Antibody variants against bacterial translation initiation factor IF-1

Our target is bacterial translation initiation factor IF-1 1: MAKEDAIEVDGVVQEALPNAMFRVELQNGHEVLAHISGKMRKFYIRILPGDRVKVELSPYDLKRGRITYRMK

We start from this antibody Fv, its heavy (H:) and light (L:) chains each numbered sequentially: VH: QITLKESGPTLVKPTQTLTLTCTFSGFSLDTEGMLLSWIRQPPGKALEWLASIRSDGKKTNNPSLKSRLTVTKDTSKNQVVLTMTNMDPVDTATYYCARSGTDYLAFGVFAVWGQGTLVTVSS VL: DIQMTQSPSSLSTSVGDRVTITCRASQGIDNFLAWYQQKPGKAPKLLIYAASNLQSGVASRFSGSGSGTDFTFTISSLQPEDVATYFCQQYLTLPFTFGQGTKLEIK

The predicted pose of the binder on its target:
Amino acid sequence: MAKEDAIEVDGVVQEALPNAMFRVELQNGHEVLAHISGKMRKFYIRILPGDRVKVELSPYDLKRGRITYRMK
Amino acid sequence: QITLKESGPTLVKPTQTLTLTCTFSGFSLDTEGMLLSWIRQPPGKALEWLASIRSDGKKTNNPSLKSRLTVTKDTSKNQVVLTMTNMDPVDTATYYCARSGTDYLAFGVFAVWGQGTLVTVSS
Amino acid sequence: DIQMTQSPSSLSTSVGDRVTITCRASQGIDNFLAWYQQKPGKAPKLLIYAASNLQSGVASRFSGSGSGTDFTFTISSLQPEDVATYFCQQYLTLPFTFGQGTKLEIK
């Protein structure tokens, strides 16, 4: 049941940071730190400011998200 | 401990500008993830979110009231100020300031409220 | 904007009864839903956030469930002090929006 604990929300990338980290503004106006998922890294997906993304949020890390998808 | 208090006029005339001040204590506006908001409630009606200011100073306004609202902060005085232009009798409501939680589960959830101030808009 | 619709609009029941109030969002909000209690002349009091998480200091007879668009708020055994208006709020997306409320009375 651990997978049902994570929630995906929409966001817009605000800033790229060192070590494949990003600031992402979520659709509720909250800004979170997020890292790129291993799958997206495996497929060499680049994330730029202004990109629309899906961010996975876990109840086990209330301050960080994981970017799992880049929307067009 | 954490307190919020609204102050300002209780009676304004149509077309006038309303200025309300939220004075707070027990926290800093610089707290990561902090959100301070203005929310109103017309008598007997639902709450309506008006505007918010984030810890980094970013502001958001309810699009239905867009150009009428201005939110500013004065960190040195522990105050956030709402300005609302062109008041109308339909704007009669109790105006609250409220603070949300700081993590993603609680951002936009208002756990701490001021007592509210009733503002009547009448000729 | 996401509209929040509550039912019933009012409810009258007896002390000790189980109370159920529903809230429906016009589009999916995952679990980004809060429940508030408001007594006349008072500011709202947060009871539940993230659909099912009980706020600190809130009695355990209050609970919430649901995800997506359909949410339920429950009082397991109504107490006299629970006479109030209850309403939901979505906080997934701006603007934050609130339900119209359910007025709860005791017979």

Every structure and every effect on binding here is a prediction model's judgment, computed rather than measured.

We begin with L:D30→N in CDR-L1, where the aspartate rests against the target's I7. The calculation favors this mutant, and it becomes our baseline. Asparagine keeps that contact and adds a hydrogen bond to the target backbone at E8, probably because its amide offers a donor that aspartate lacks.

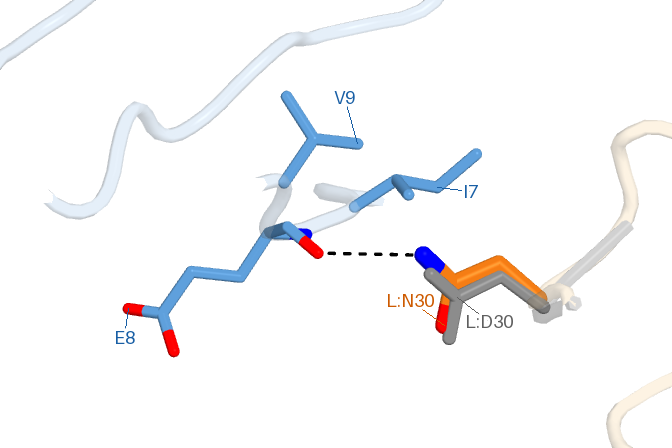
L:D30→N beside target I7, E8 and V9, with the old side chain gray, the new one orange and target residues blue. Only one of the repeated predictions is pictured each time, with dashes for its possible hydrogen bonds; the text counts only contacts that most of the models share.

Next is H:Y104→P in CDR-H3. The tyrosine lies against target L57, S58 and L62 and hydrogen-bonds to the S58 backbone. This substitution is disfavored. Proline reaches only L62, and the backbone bond from L:Y91 to target N28 also goes. Its small ring seems unable to cover the same surface.

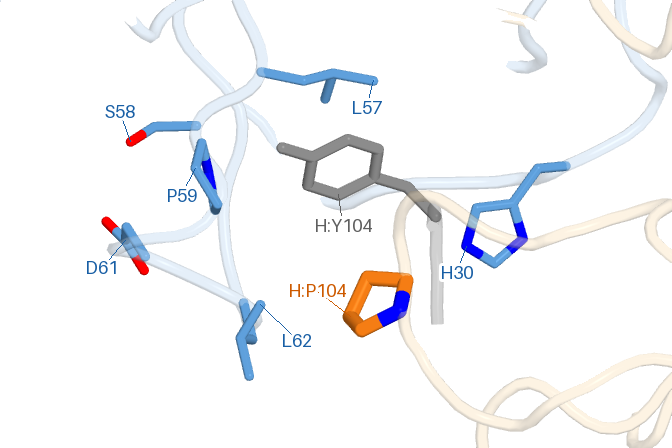
H:Y104→P with target L57, S58 and L62.

In CDR-H2, H:R54→H replaces an arginine that forms salt bridges with target E25 and E31 and bonds to the G29 backbone. The calculation is about indifferent, so we keep arginine. Histidine simply leans on G29, which suggests those salt bridges bring little net benefit.

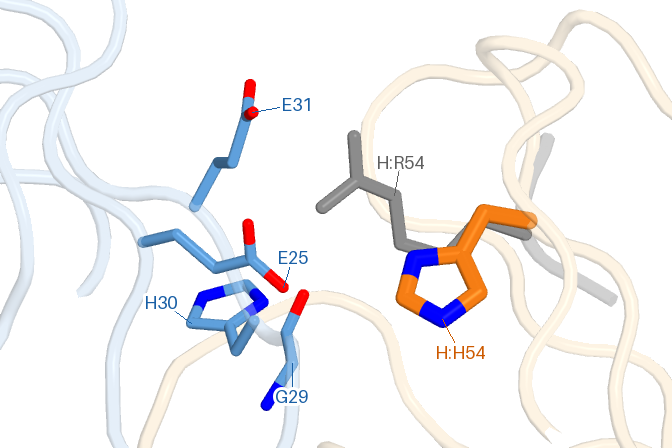
H:R54→H with target E25, G29 and E31.

Now take H:D103→W, at a CDR-H3 aspartate touching target L62. It is strongly disfavored. Tryptophan still meets L62, but H:L105 no longer does, and L:Y91 loses its bond to target N28. The added bulk may displace its neighbors.

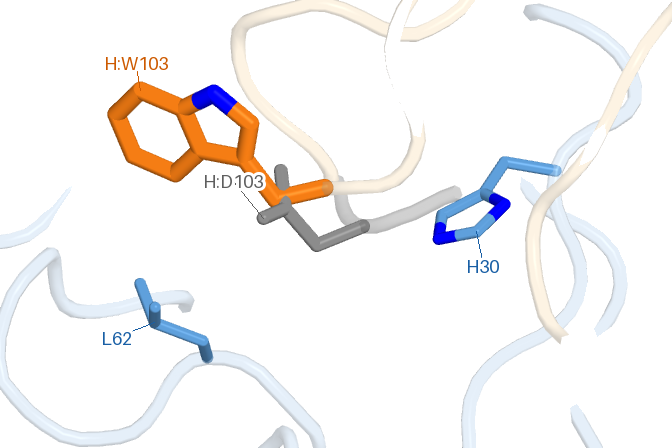
H:D103→W with target H30 and L62.

In CDR-L3, L:T93→V changes a threonine that contacts target Q27 and hydrogen-bonds to its backbone. Valine is favored and joins the baseline. It stays against Q27 without the bond, while H:Y104 gains a backbone bond to target L62 and L:L92 loses its packing against target V9 and Q27. Threonine's branched shape, which valine shares, may matter more than its hydroxyl.

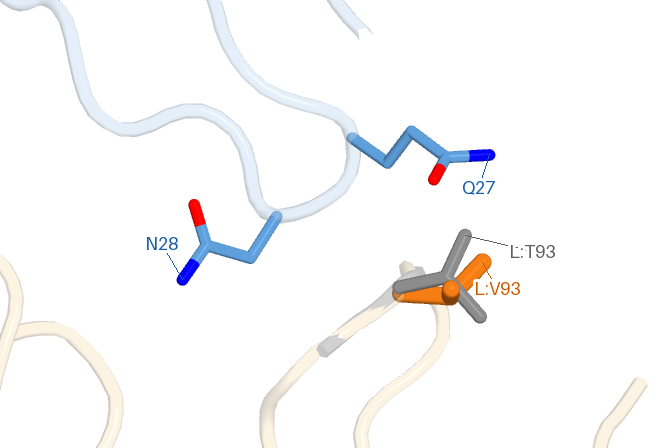
L:T93→V with target Q27 and N28.

With H:T102→R, we alter a CDR-H3 residue that only grazes the target's H30 and K63. The calculation disfavors it. Arginine brings its positive charge close to that of K63, so repulsion is the likely cost.

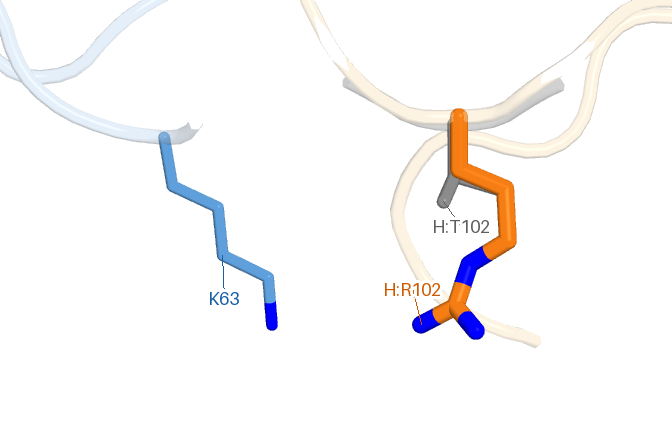
H:T102→R with target K63.

H:Y104→E returns us to the tyrosine spanning target L57, S58 and L62. This mutant is heavily disfavored. The model cannot place the antibody reliably, so we have no new contacts to read, but a carboxylate plausibly suits this leucine-lined patch poorly.

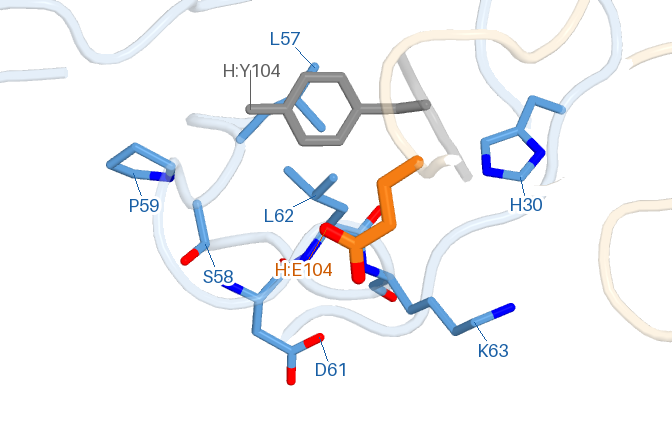
H:Y104→E laid onto the baseline's pose, with target L57, S58 and L62.

What about H:Y104→R, replacing the same ring on the same patch? The calculation strongly disfavors it. Arginine preserves the packing and the bond to target S58, though H:L105 lets go of target L62 and L:L92 regains target Q27. Apparently a flexible, charged chain can reach the same residues without doing an aromatic ring's job.

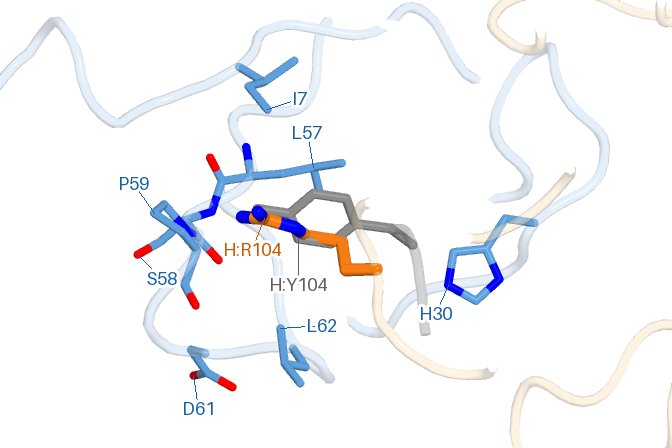
H:Y104→R with target L57, S58 and L62.

L:F96→N exchanges a CDR-L3 phenylalanine that sits against target N28. It is disfavored by a wide margin, and no dependable bound arrangement emerges. A small polar residue may fail to support this part of the binding site, although we have no contacts to confirm that.

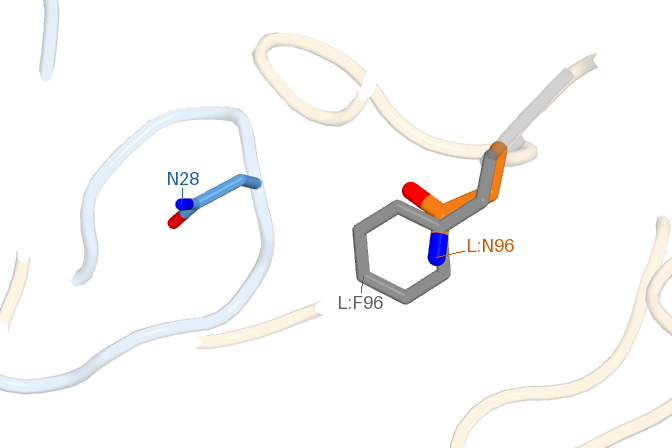
L:F96→N with target N28.

Consider H:Y104→V, where tyrosine covers target L57, S58 and L62. The result is strongly disfavored. Valine touches target H30, L57, L62 and K63 but misses S58. Around it, H:L105 shifts from target L62 to P59, L:F96 leaves N28, and L:L92 regains V9. Being hydrophobic does not appear to be enough here.

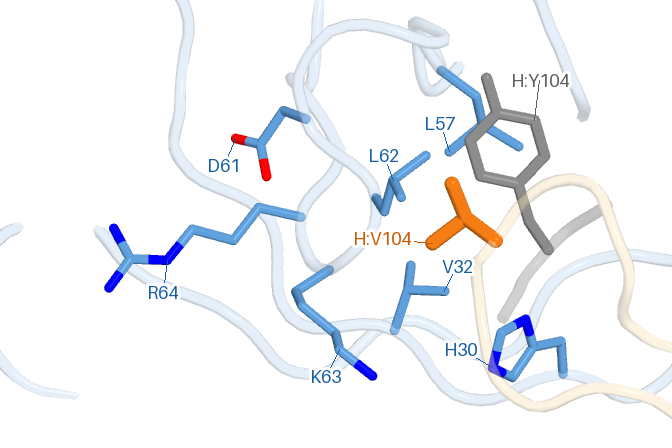
H:Y104→V with target H30, L57, L62 and K63.

Back in CDR-L3, L:L94→E replaces a leucine that rests on target N28 and shares a backbone hydrogen bond with Q27. The calculation heavily disfavors it. Glutamate only brushes those residues, and the backbone bond is gone. So are the H:R54 salt bridge to target E31 and the H:Y104 bond to target L62, suggesting a disturbance that spreads across the interface.

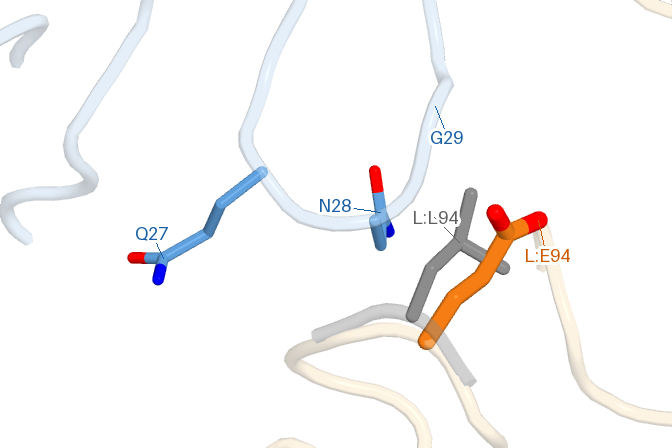
L:L94→E with target Q27, N28 and G29.

H:T60→F takes us to a CDR-H2 threonine with no consistent contact with the target. This substitution is favored, and we carry it forward. Phenylalanine reaches target G29 and H:R54 settles against E31, although H:Y104 gives up its backbone bond to L62. Glycine leaves the target backbone exposed, which probably gives the ring a surface to lie on.

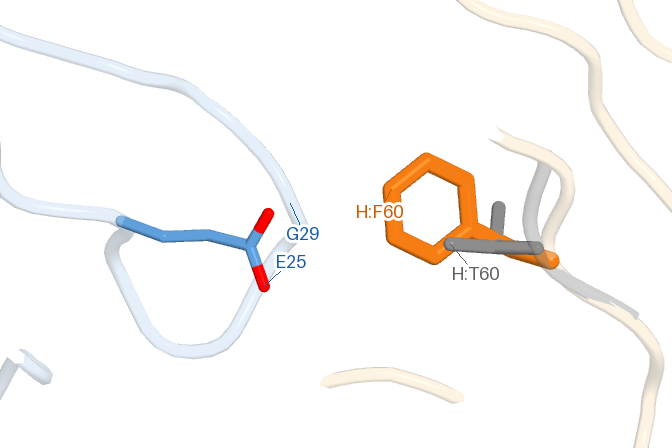
H:T60→F with target E25 and G29.

In CDR-L1, L:F32→V swaps out a ring covering the target's I7 and V9. The calculation disfavors this sharply. Valine scarcely reaches I7, while H:Y104 picks up I7 and loses a backbone bond it makes to target H30 in the baseline. The shorter side chain likely leaves this hydrophobic strand surface poorly covered.

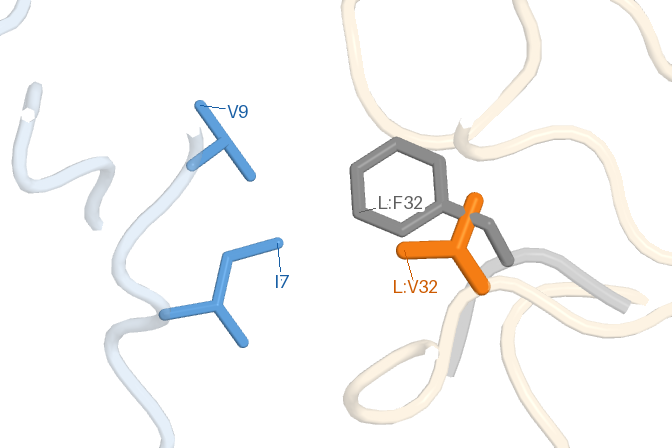
L:F32→V with target I7 and V9.

H:Y104→M replaces the tyrosine that lies across target L57, S58 and L62 and now hydrogen-bonds with H30 as well as S58. Methionine is strongly disfavored. It touches target H30, V32, L57, L62, K63 and R64, but without those hydrogen bonds. Broad contact seems a poor trade for a rigid ring with a polar tip.

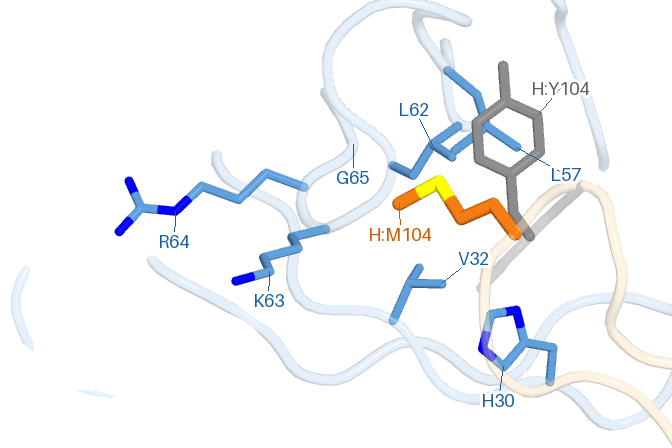
H:Y104→M with target H30, V32, L57, L62, K63 and R64.

With L:F96→M, we revisit the phenylalanine against target N28. The mutant is neither favored nor disfavored to speak of, and the baseline stands. Methionine makes no lasting target contact, but backbone bonds appear from H:Y104 to target L62 and from H:F107 to N28. Set beside asparagine, this suggests that nonpolar bulk matters more here than touching N28.

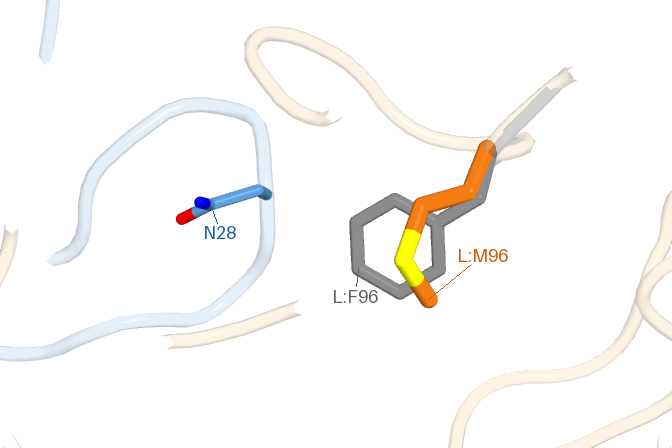
L:F96→M with target N28.

L:L94→D changes the leucine that contacts target N28 and pairs with the Q27 backbone. It comes out about level, so leucine stays. Aspartate loses the N28 packing but keeps the backbone bond, and H:Y104 regains its bond to target L62. Charge alone therefore cannot explain the glutamate result; keeping the backbone pairing may be the difference.

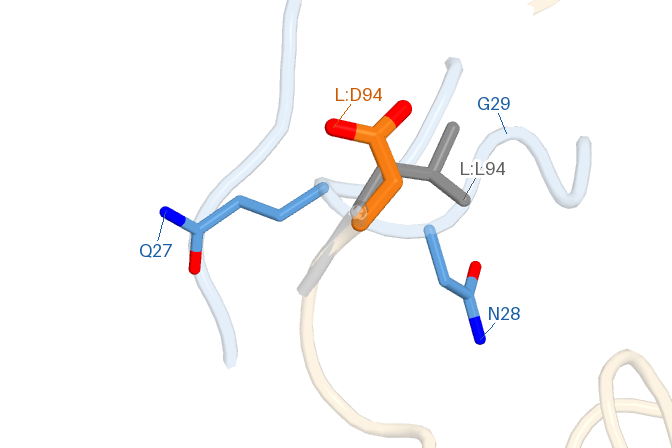
L:L94→D with target Q27, N28 and G29.

The best design of the series combines L:D30→N/L:T93→V/H:T60→F. The calculation favors it strongly over the start and predicts its interface with confidence. Here is its sequence: VH: QITLKESGPTLVKPTQTLTLTCTFSGFSLDTEGMLLSWIRQPPGKALEWLASIRSDGKKFNNPSLKSRLTVTKDTSKNQVVLTMTNMDPVDTATYYCARSGTDYLAFGVFAVWGQGTLVTVSS VL: DIQMTQSPSSLSTSVGDRVTITCRASQGINNFLAWYQQKPGKAPKLLIYAASNLQSGVASRFSGSGSGTDFTFTISSLQPEDVATYFCQQYLVLPFTFGQGTKLEIK

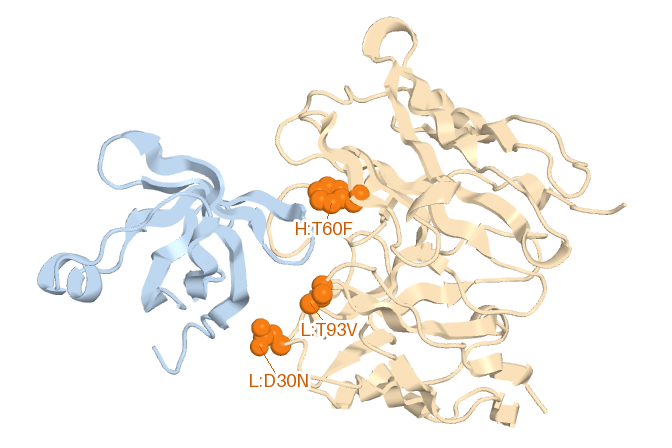
The whole final complex, with the target pale blue, the antibody pale orange and the side chains that differ from the start as orange spheres.

So what does this target want? Above all, the predictions favor aromatic rings on its hydrophobic patches: H:Y104 across target L57, S58 and L62, with a hydrogen bond to the S58 backbone, and L:F32 over target I7 and V9. Around the target's Q27 to G29, they favor intact backbone pairing with CDR-L3, valine at L:93, a large nonpolar residue at L:96 and phenylalanine at H:60. At L:30, they prefer a neutral hydrogen-bond donor facing the target's E8 backbone.

They tolerate histidine at H:54, methionine at L:96 and aspartate at L:94. They argue against every tested replacement of H:Y104, and against tryptophan at H:103, positive charge at H:102 near target K63, a small side chain at L:32, asparagine at L:96 and glutamate at L:94.